# Fitting a helical minibinder to a Spiroplasma nuclease

How does a small protein settle against a surface that is both greasy and charged? Covering nonpolar side chains is generally favorable, but covering charged ones strips away their water, a cost that new interactions have to repay. A mostly helical site on the putative pre-16S rRNA nuclease from Spiroplasma poses this problem for a 69-residue minibinder.

Target sequence, which may be a single domain of the protein: MAKYYLAVDVGSKTLGLATSQGLIATGYGVYRFPENDFLQAAQYLAGLITTEQFSDIIVGYPKNMNNTIGPRALMVSDFVNLLKQLLDPTITIHLVDERLTTHQAHQIMLEANLSRQKRKQKKDSLAAQLILETYLHQK

Starting binder: SLEEALRKRLNAIRRLLELIRNLIREIERVIEETGDIRRIKELIRDIIYITRLIIKVLEWMVEDIEDAQ

Every structure and change in binding here comes from computation, not experiment. Each variant makes one substitution in the reference, the best design so far, and is compared with it. Substitutions are always in the binder, and residues numbered 99 or higher belong to the target.

## p.Lys56Met

Lys56, on the binder's second helix, lies against the target's Met109 and forms a salt bridge with Glu133. Methionine here is predicted to improve binding, and the variant becomes the reference.

Met56 keeps the Met109 contact, while binder Arg52 takes over the bridge to Glu133 and binder Glu42 pairs with Arg99. An uncharged, flexible side chain probably suits the nonpolar Met109 better, though the new charge pairs may contribute.

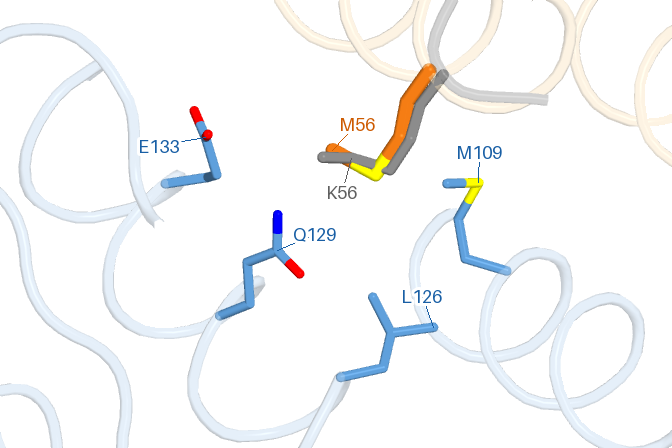
p.Lys56Met near Met109 and Glu133, with the old side chain gray, the new one orange and target residues blue. Here and below, any dashes link polar atoms that lie close in one sampled model; a bond that most other predictions lack is treated as absent in the text.

## p.Asp67Trp

Near the end of the second helix, Asp67 makes a salt bridge with the target's Lys120. With tryptophan in its place, the variant performs about as well as the reference in silico and is not kept.

Trp67 rests against Lys120, so contact with the lysine's long side chain may offset the lost charge pair.

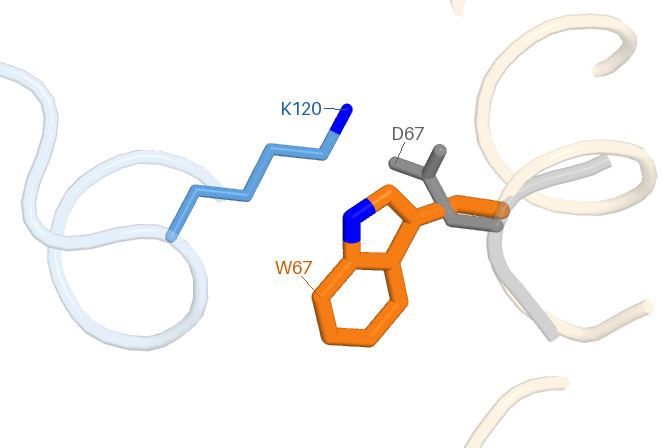
p.Asp67Trp beside target Lys120.

## p.Asp67Phe

The same aspartate, still paired with Lys120, now becomes phenylalanine. Predicted binding hardly moves, and the reference stands.

Phe67 finds no lasting partner on the target. Since nothing replaces the salt bridge this time, that bridge probably contributes little.

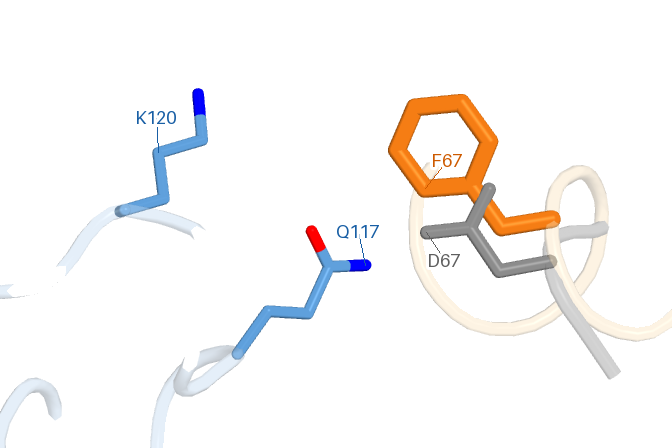
p.Asp67Phe with target Gln117 and Lys120.

## p.Arg9Trp

Arg9, on the first helix, hydrogen-bonds to the backbone of the target's Ala112 and touches Arg116, placing its positive charge near both Arg116 and Arg119. By the model, the tryptophan variant is about as likely to bind as the reference, so it is set aside.

Trp9 lies against Ala112 and Arg116, while binder Trp60 loses touch with Ala112. Relief from repulsion may be cancelled by that loss and the missing hydrogen bond.

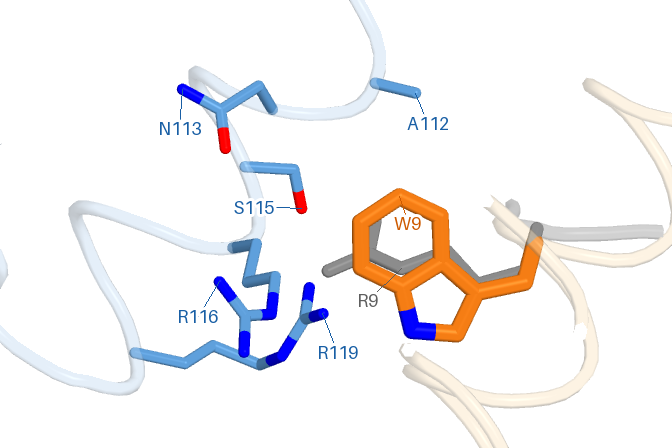
p.Arg9Trp near target Ala112, Arg116 and Arg119.

## p.Leu53Ala

Leu53 sits midway along the second helix, touching the target's Met109. Trimming it to alanine is predicted to impair binding severely, and leucine stays.

The model cannot place this binder on the target with confidence, so there are no new contacts to read. A lone methyl group plausibly leaves a hollow in the middle of the interface.

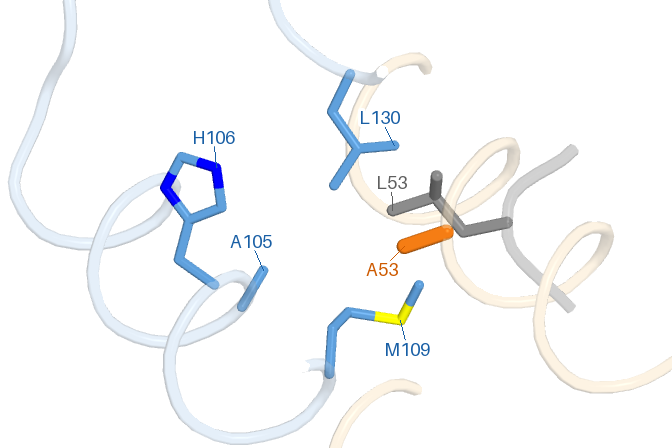
p.Leu53Ala with target Ala105, His106, Met109 and Leu130.

## p.Tyr49Ser

One turn away, Tyr49 hydrogen-bonds to the target's His106 and nestles among His106, Glu133 and His137. The serine variant roughly matches the reference in silico and is not carried forward.

Ser49 makes no steady contact with the target. Binder Arg52 trades Glu133 for His137, and binder Leu53 reaches Ala105. These shifts may compensate, or the tyrosine may matter less than its contacts suggest.

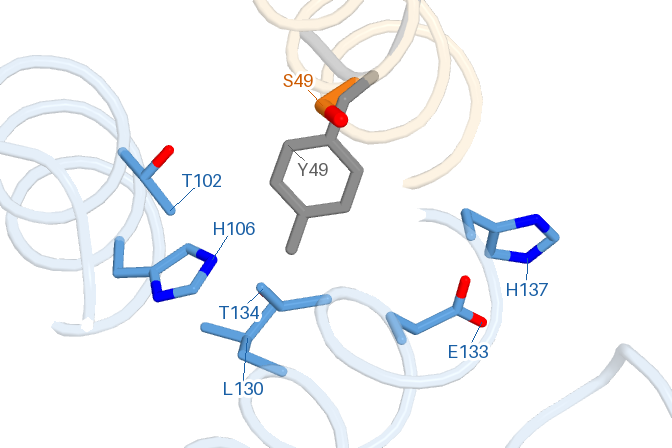
p.Tyr49Ser among target His106, Glu133 and His137.

## p.Arg45Glu

Arg45, on the second helix, makes a backbone hydrogen bond with the target's His137. Reversing its charge leaves predicted binding about the same, and the reference is retained.

Glu45 keeps that bond, as might be expected of an interaction made through the main chain. Binder Glu42 loses its pairing with Arg99 at no evident cost.

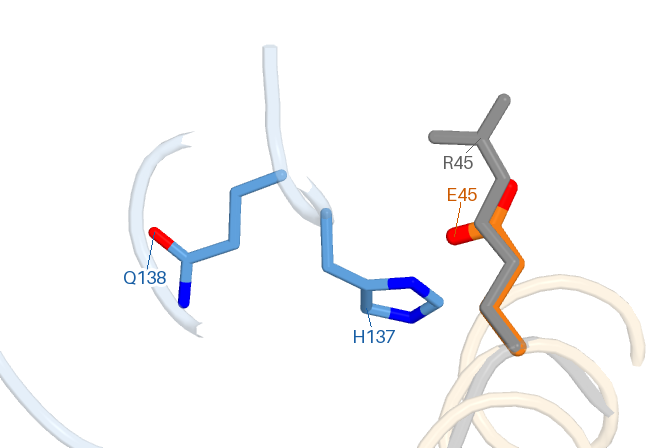
p.Arg45Glu beside target His137 and Gln138.

## p.Trp60Tyr

Trp60 extends from the second helix across the target's Met109, Ala112, Asn113, Arg116 and Leu126. The tyrosine variant underperforms in silico and is dropped.

Tyr60 touches Leu114 in place of all those partners. Its single ring probably cannot cover the patch that the broader indole spans.

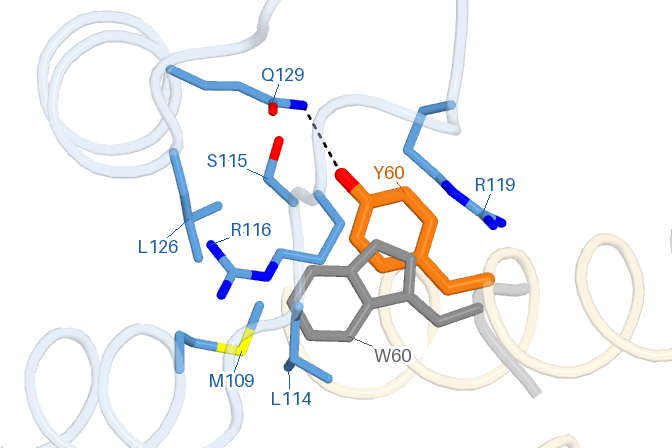
p.Trp60Tyr with target Met109, Leu114, Arg116 and Leu126.

## p.Leu53Trp

Here Leu53, the neighbor of the target's Met109, becomes tryptophan. The model rates this variant far less likely to bind, so the reference is unchanged.

Trp53 touches Ala105, His106, Met109 and Leu130, while binder Tyr49 exchanges its His106 hydrogen bond for bonds to the target's backbone. The bulky ring may crowd the site and displace its neighbors. More contact need not mean a better fit.

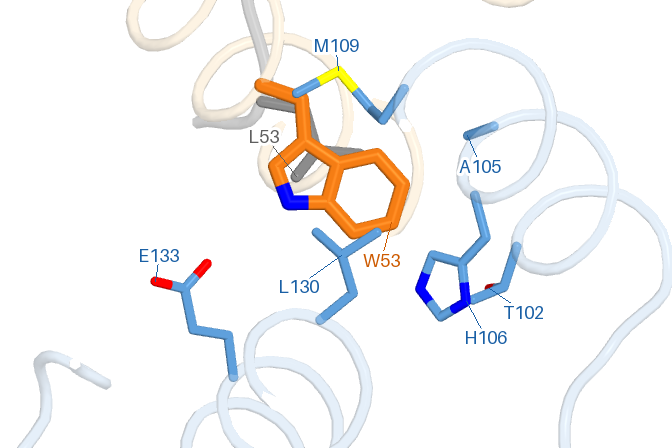
p.Leu53Trp among target Ala105, His106, Met109 and Leu130.

## p.Arg9Glu

Arg9 still bonds to the Ala112 backbone and sits close to the target's Arg116 and Arg119. With glutamate there, the variant outperforms the reference in silico and replaces it.

Glu9 forms a salt bridge with Arg116. Binder Asp64 also pairs with that arginine, and binder Leu53 gains contact with Ala105. Since uncharged tryptophan makes little difference here, the benefit likely comes from turning repulsion into attraction.

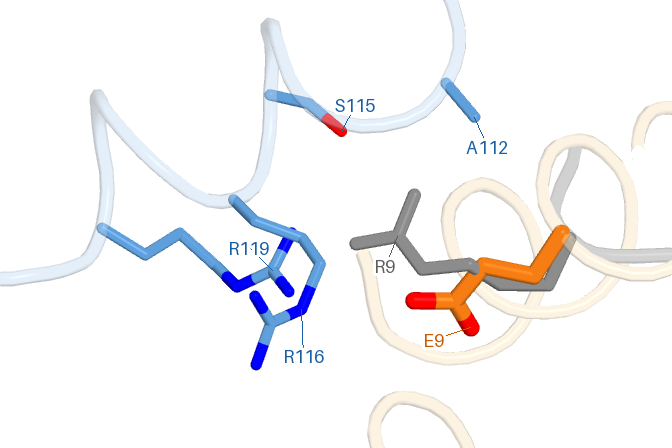
p.Arg9Glu near target Ala112, Arg116 and Arg119.

## p.Leu53Val

In the new reference, Leu53 meets both Ala105 and Met109 on the target. Substituting valine is predicted to impair binding sharply, and the variant is discarded.

No reliable arrangement of the complex emerges. Valine is nonpolar but shorter and branched close to the backbone, so it may fail to fill the space leucine occupies.

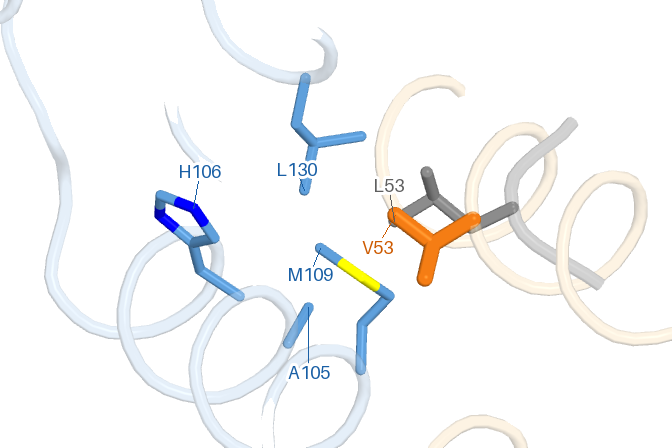
p.Leu53Val with target Ala105, His106, Met109 and Leu130.

## p.Arg15Tyr

Arg15, on the first helix, runs alongside the target's Ile108 and forms a salt bridge with Glu111. Tyrosine makes no appreciable difference to predicted binding, so arginine remains.

Tyr15 preserves the Ile108 contact without the bridge. Covering the isoleucine may be the more useful job, and either side chain can do it.

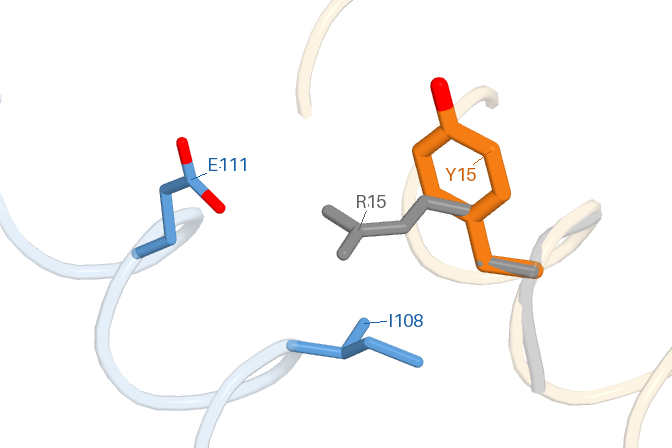
p.Arg15Tyr beside target Ile108 and Glu111.

## p.Ala12Asp

Ala12, also on the first helix, only grazes the target's Ile108 and Ala112. The aspartate variant underperforms by a wide margin in silico and is not kept.

Asp12 presses against Ala112 of the target. This probably forces a carboxylate into a tight, nonpolar spot, where it sheds water without gaining a charged partner. Aspartate also favors helices much less than alanine does.

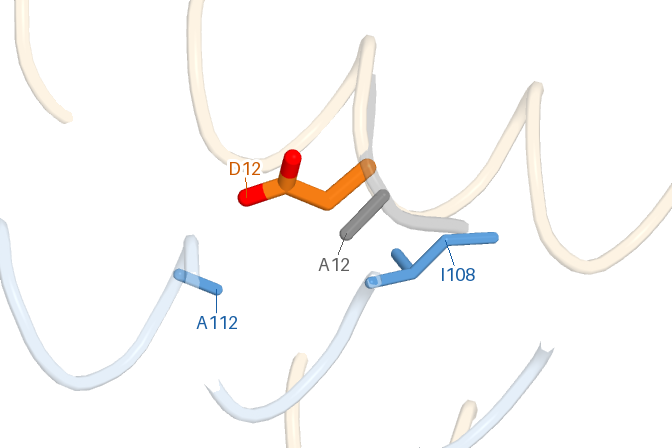
p.Ala12Asp facing target Ile108 and Ala112.

## p.Arg52Lys

Arg52, on the second helix, forms a salt bridge with the target's Glu133. Lysine keeps the positive charge in a slimmer side chain. This variant is more likely to bind, by the model, and becomes the reference.

Lys52 gives up the bridge and merely brushes His137. The contacts do not explain the gain.

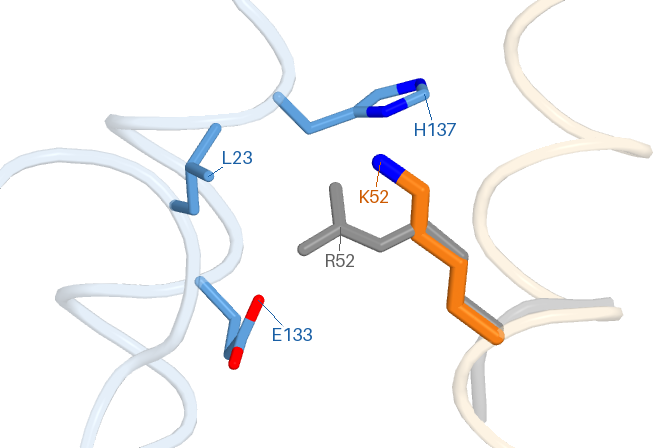
p.Arg52Lys near target Glu133 and His137.

## p.Asp64Gln

Late in the second helix, Asp64 forms salt bridges with the target's Arg116, Arg119 and Lys120. Changing it to glutamine is about neutral in silico, and aspartate stays.

Gln64 only skims Arg116 and Arg119, and the bridges from binder Glu9 and Asp67 disappear too. Charge pairs in this region may be worth little individually, which cautions against crediting the Glu9 gain to its salt bridge alone.

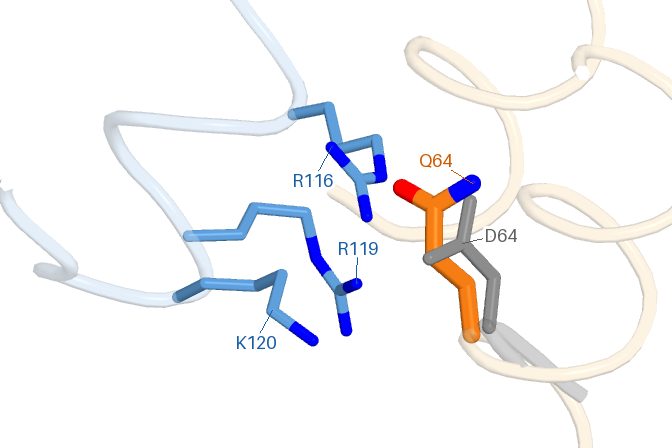
p.Asp64Gln with target Arg116, Arg119 and Lys120.

## p.Met56Gln

Met56 rests on the target's Met109, and glutamine offers similar length with a polar tip. The substitution is predicted to impair binding, so methionine is retained.

Gln56 still reaches Met109, but binder Leu53 loses contact with Ala105. Lysine and glutamine both touch Met109 yet trail methionine, which suggests that nonpolar character is what counts here.

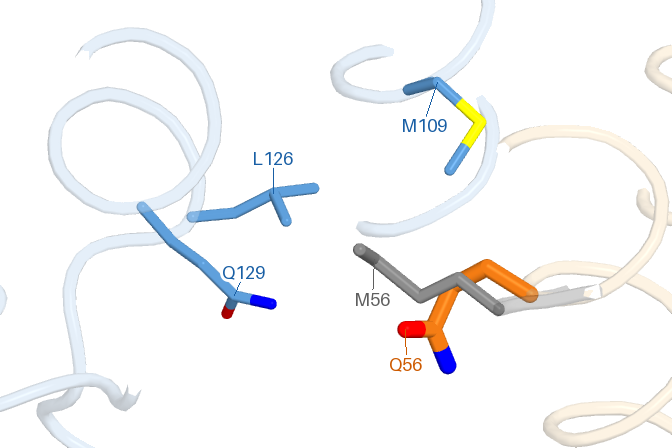
p.Met56Gln near target Met109, Leu126 and Gln129.

## p.Arg45Glu alongside Glu9 and Lys52

This charge reversal is now made in a reference that includes Glu9 and Lys52. Arg45 hydrogen-bonds through its backbone to the target's His137 and also bonds to that histidine's backbone. Predicted binding is essentially unchanged, and the substitution is not adopted.

Glu45 retains the bond made by its own backbone. In both settings, the charge at this position appears to matter little.

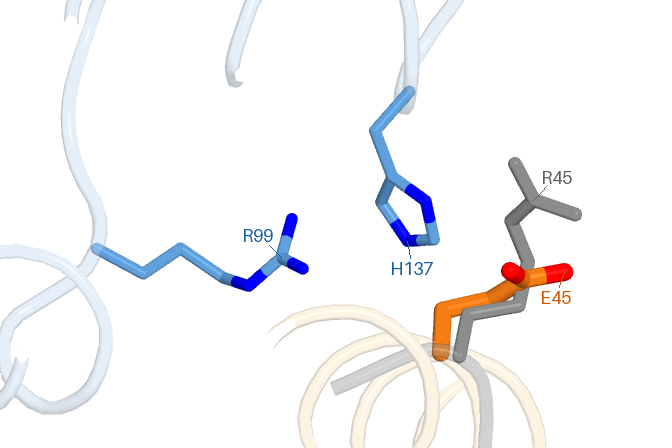
p.Arg45Glu with target Arg99 and His137.

## p.Leu53Ile

Leu53, in contact with the target's Ala105 and Met109, is replaced by its isomer isoleucine. The variant greatly underperforms in silico, and the reference holds.

Ile53 keeps Met109 but loses Ala105. New contacts from binder Asp46 to Arg99 and binder Tyr49 to Thr102 do not rescue it. With smaller, larger and equal-sized replacements all faring poorly, the site seems to select for leucine's particular shape.

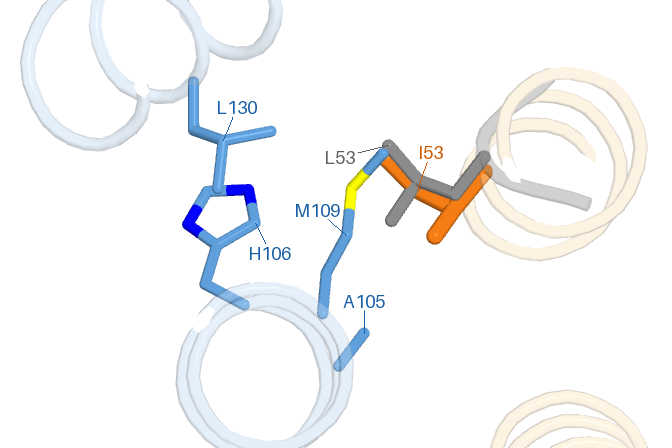
p.Leu53Ile among target Ala105, His106, Met109 and Leu130.

## The final design: p.Arg9Glu, p.Arg52Lys and p.Lys56Met

The best design overall carries these three substitutions. It is predicted to bind far better than the starting binder, and its interface is modelled with confidence.

Final sequence: SLEEALRKELNAIRRLLELIRNLIREIERVIEETGDIRRIKELIRDIIYITKLIIMVLEWMVEDIEDAQ

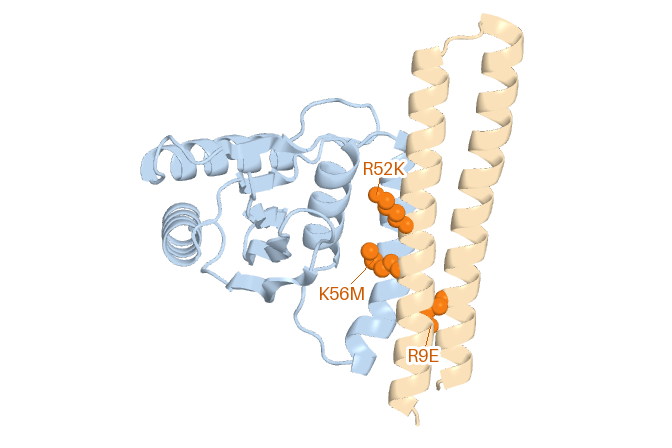
The final complex, with the target pale blue, the binder pale orange and the substituted side chains Glu9, Lys52 and Met56 as orange spheres.

## What this target wants from a binder

The predictions favor a closely fitted nonpolar center around the target's Ala105 and Met109. On the binder, that means leucine at 53, the broad ring of tryptophan at 60 and methionine rather than a polar residue at 56. Binder Leu16, Leu19, Leu23 and Val57 extend this surface in the model, though no variant tests them.

Around that center, the predictions favor glutamate at 9, facing the target's Arg116 and Arg119, and lysine over arginine at 52, for reasons that remain unclear. Binder positions 15, 45, 49, 64 and 67 tolerate the substitutions tried, even when salt bridges or hydrogen bonds are lost.

By the model, the changes to avoid are resizing or rebranching Leu53, shrinking the ring at 60, making 56 polar, and putting aspartate at 12, where a small, uncharged side chain appears to fit.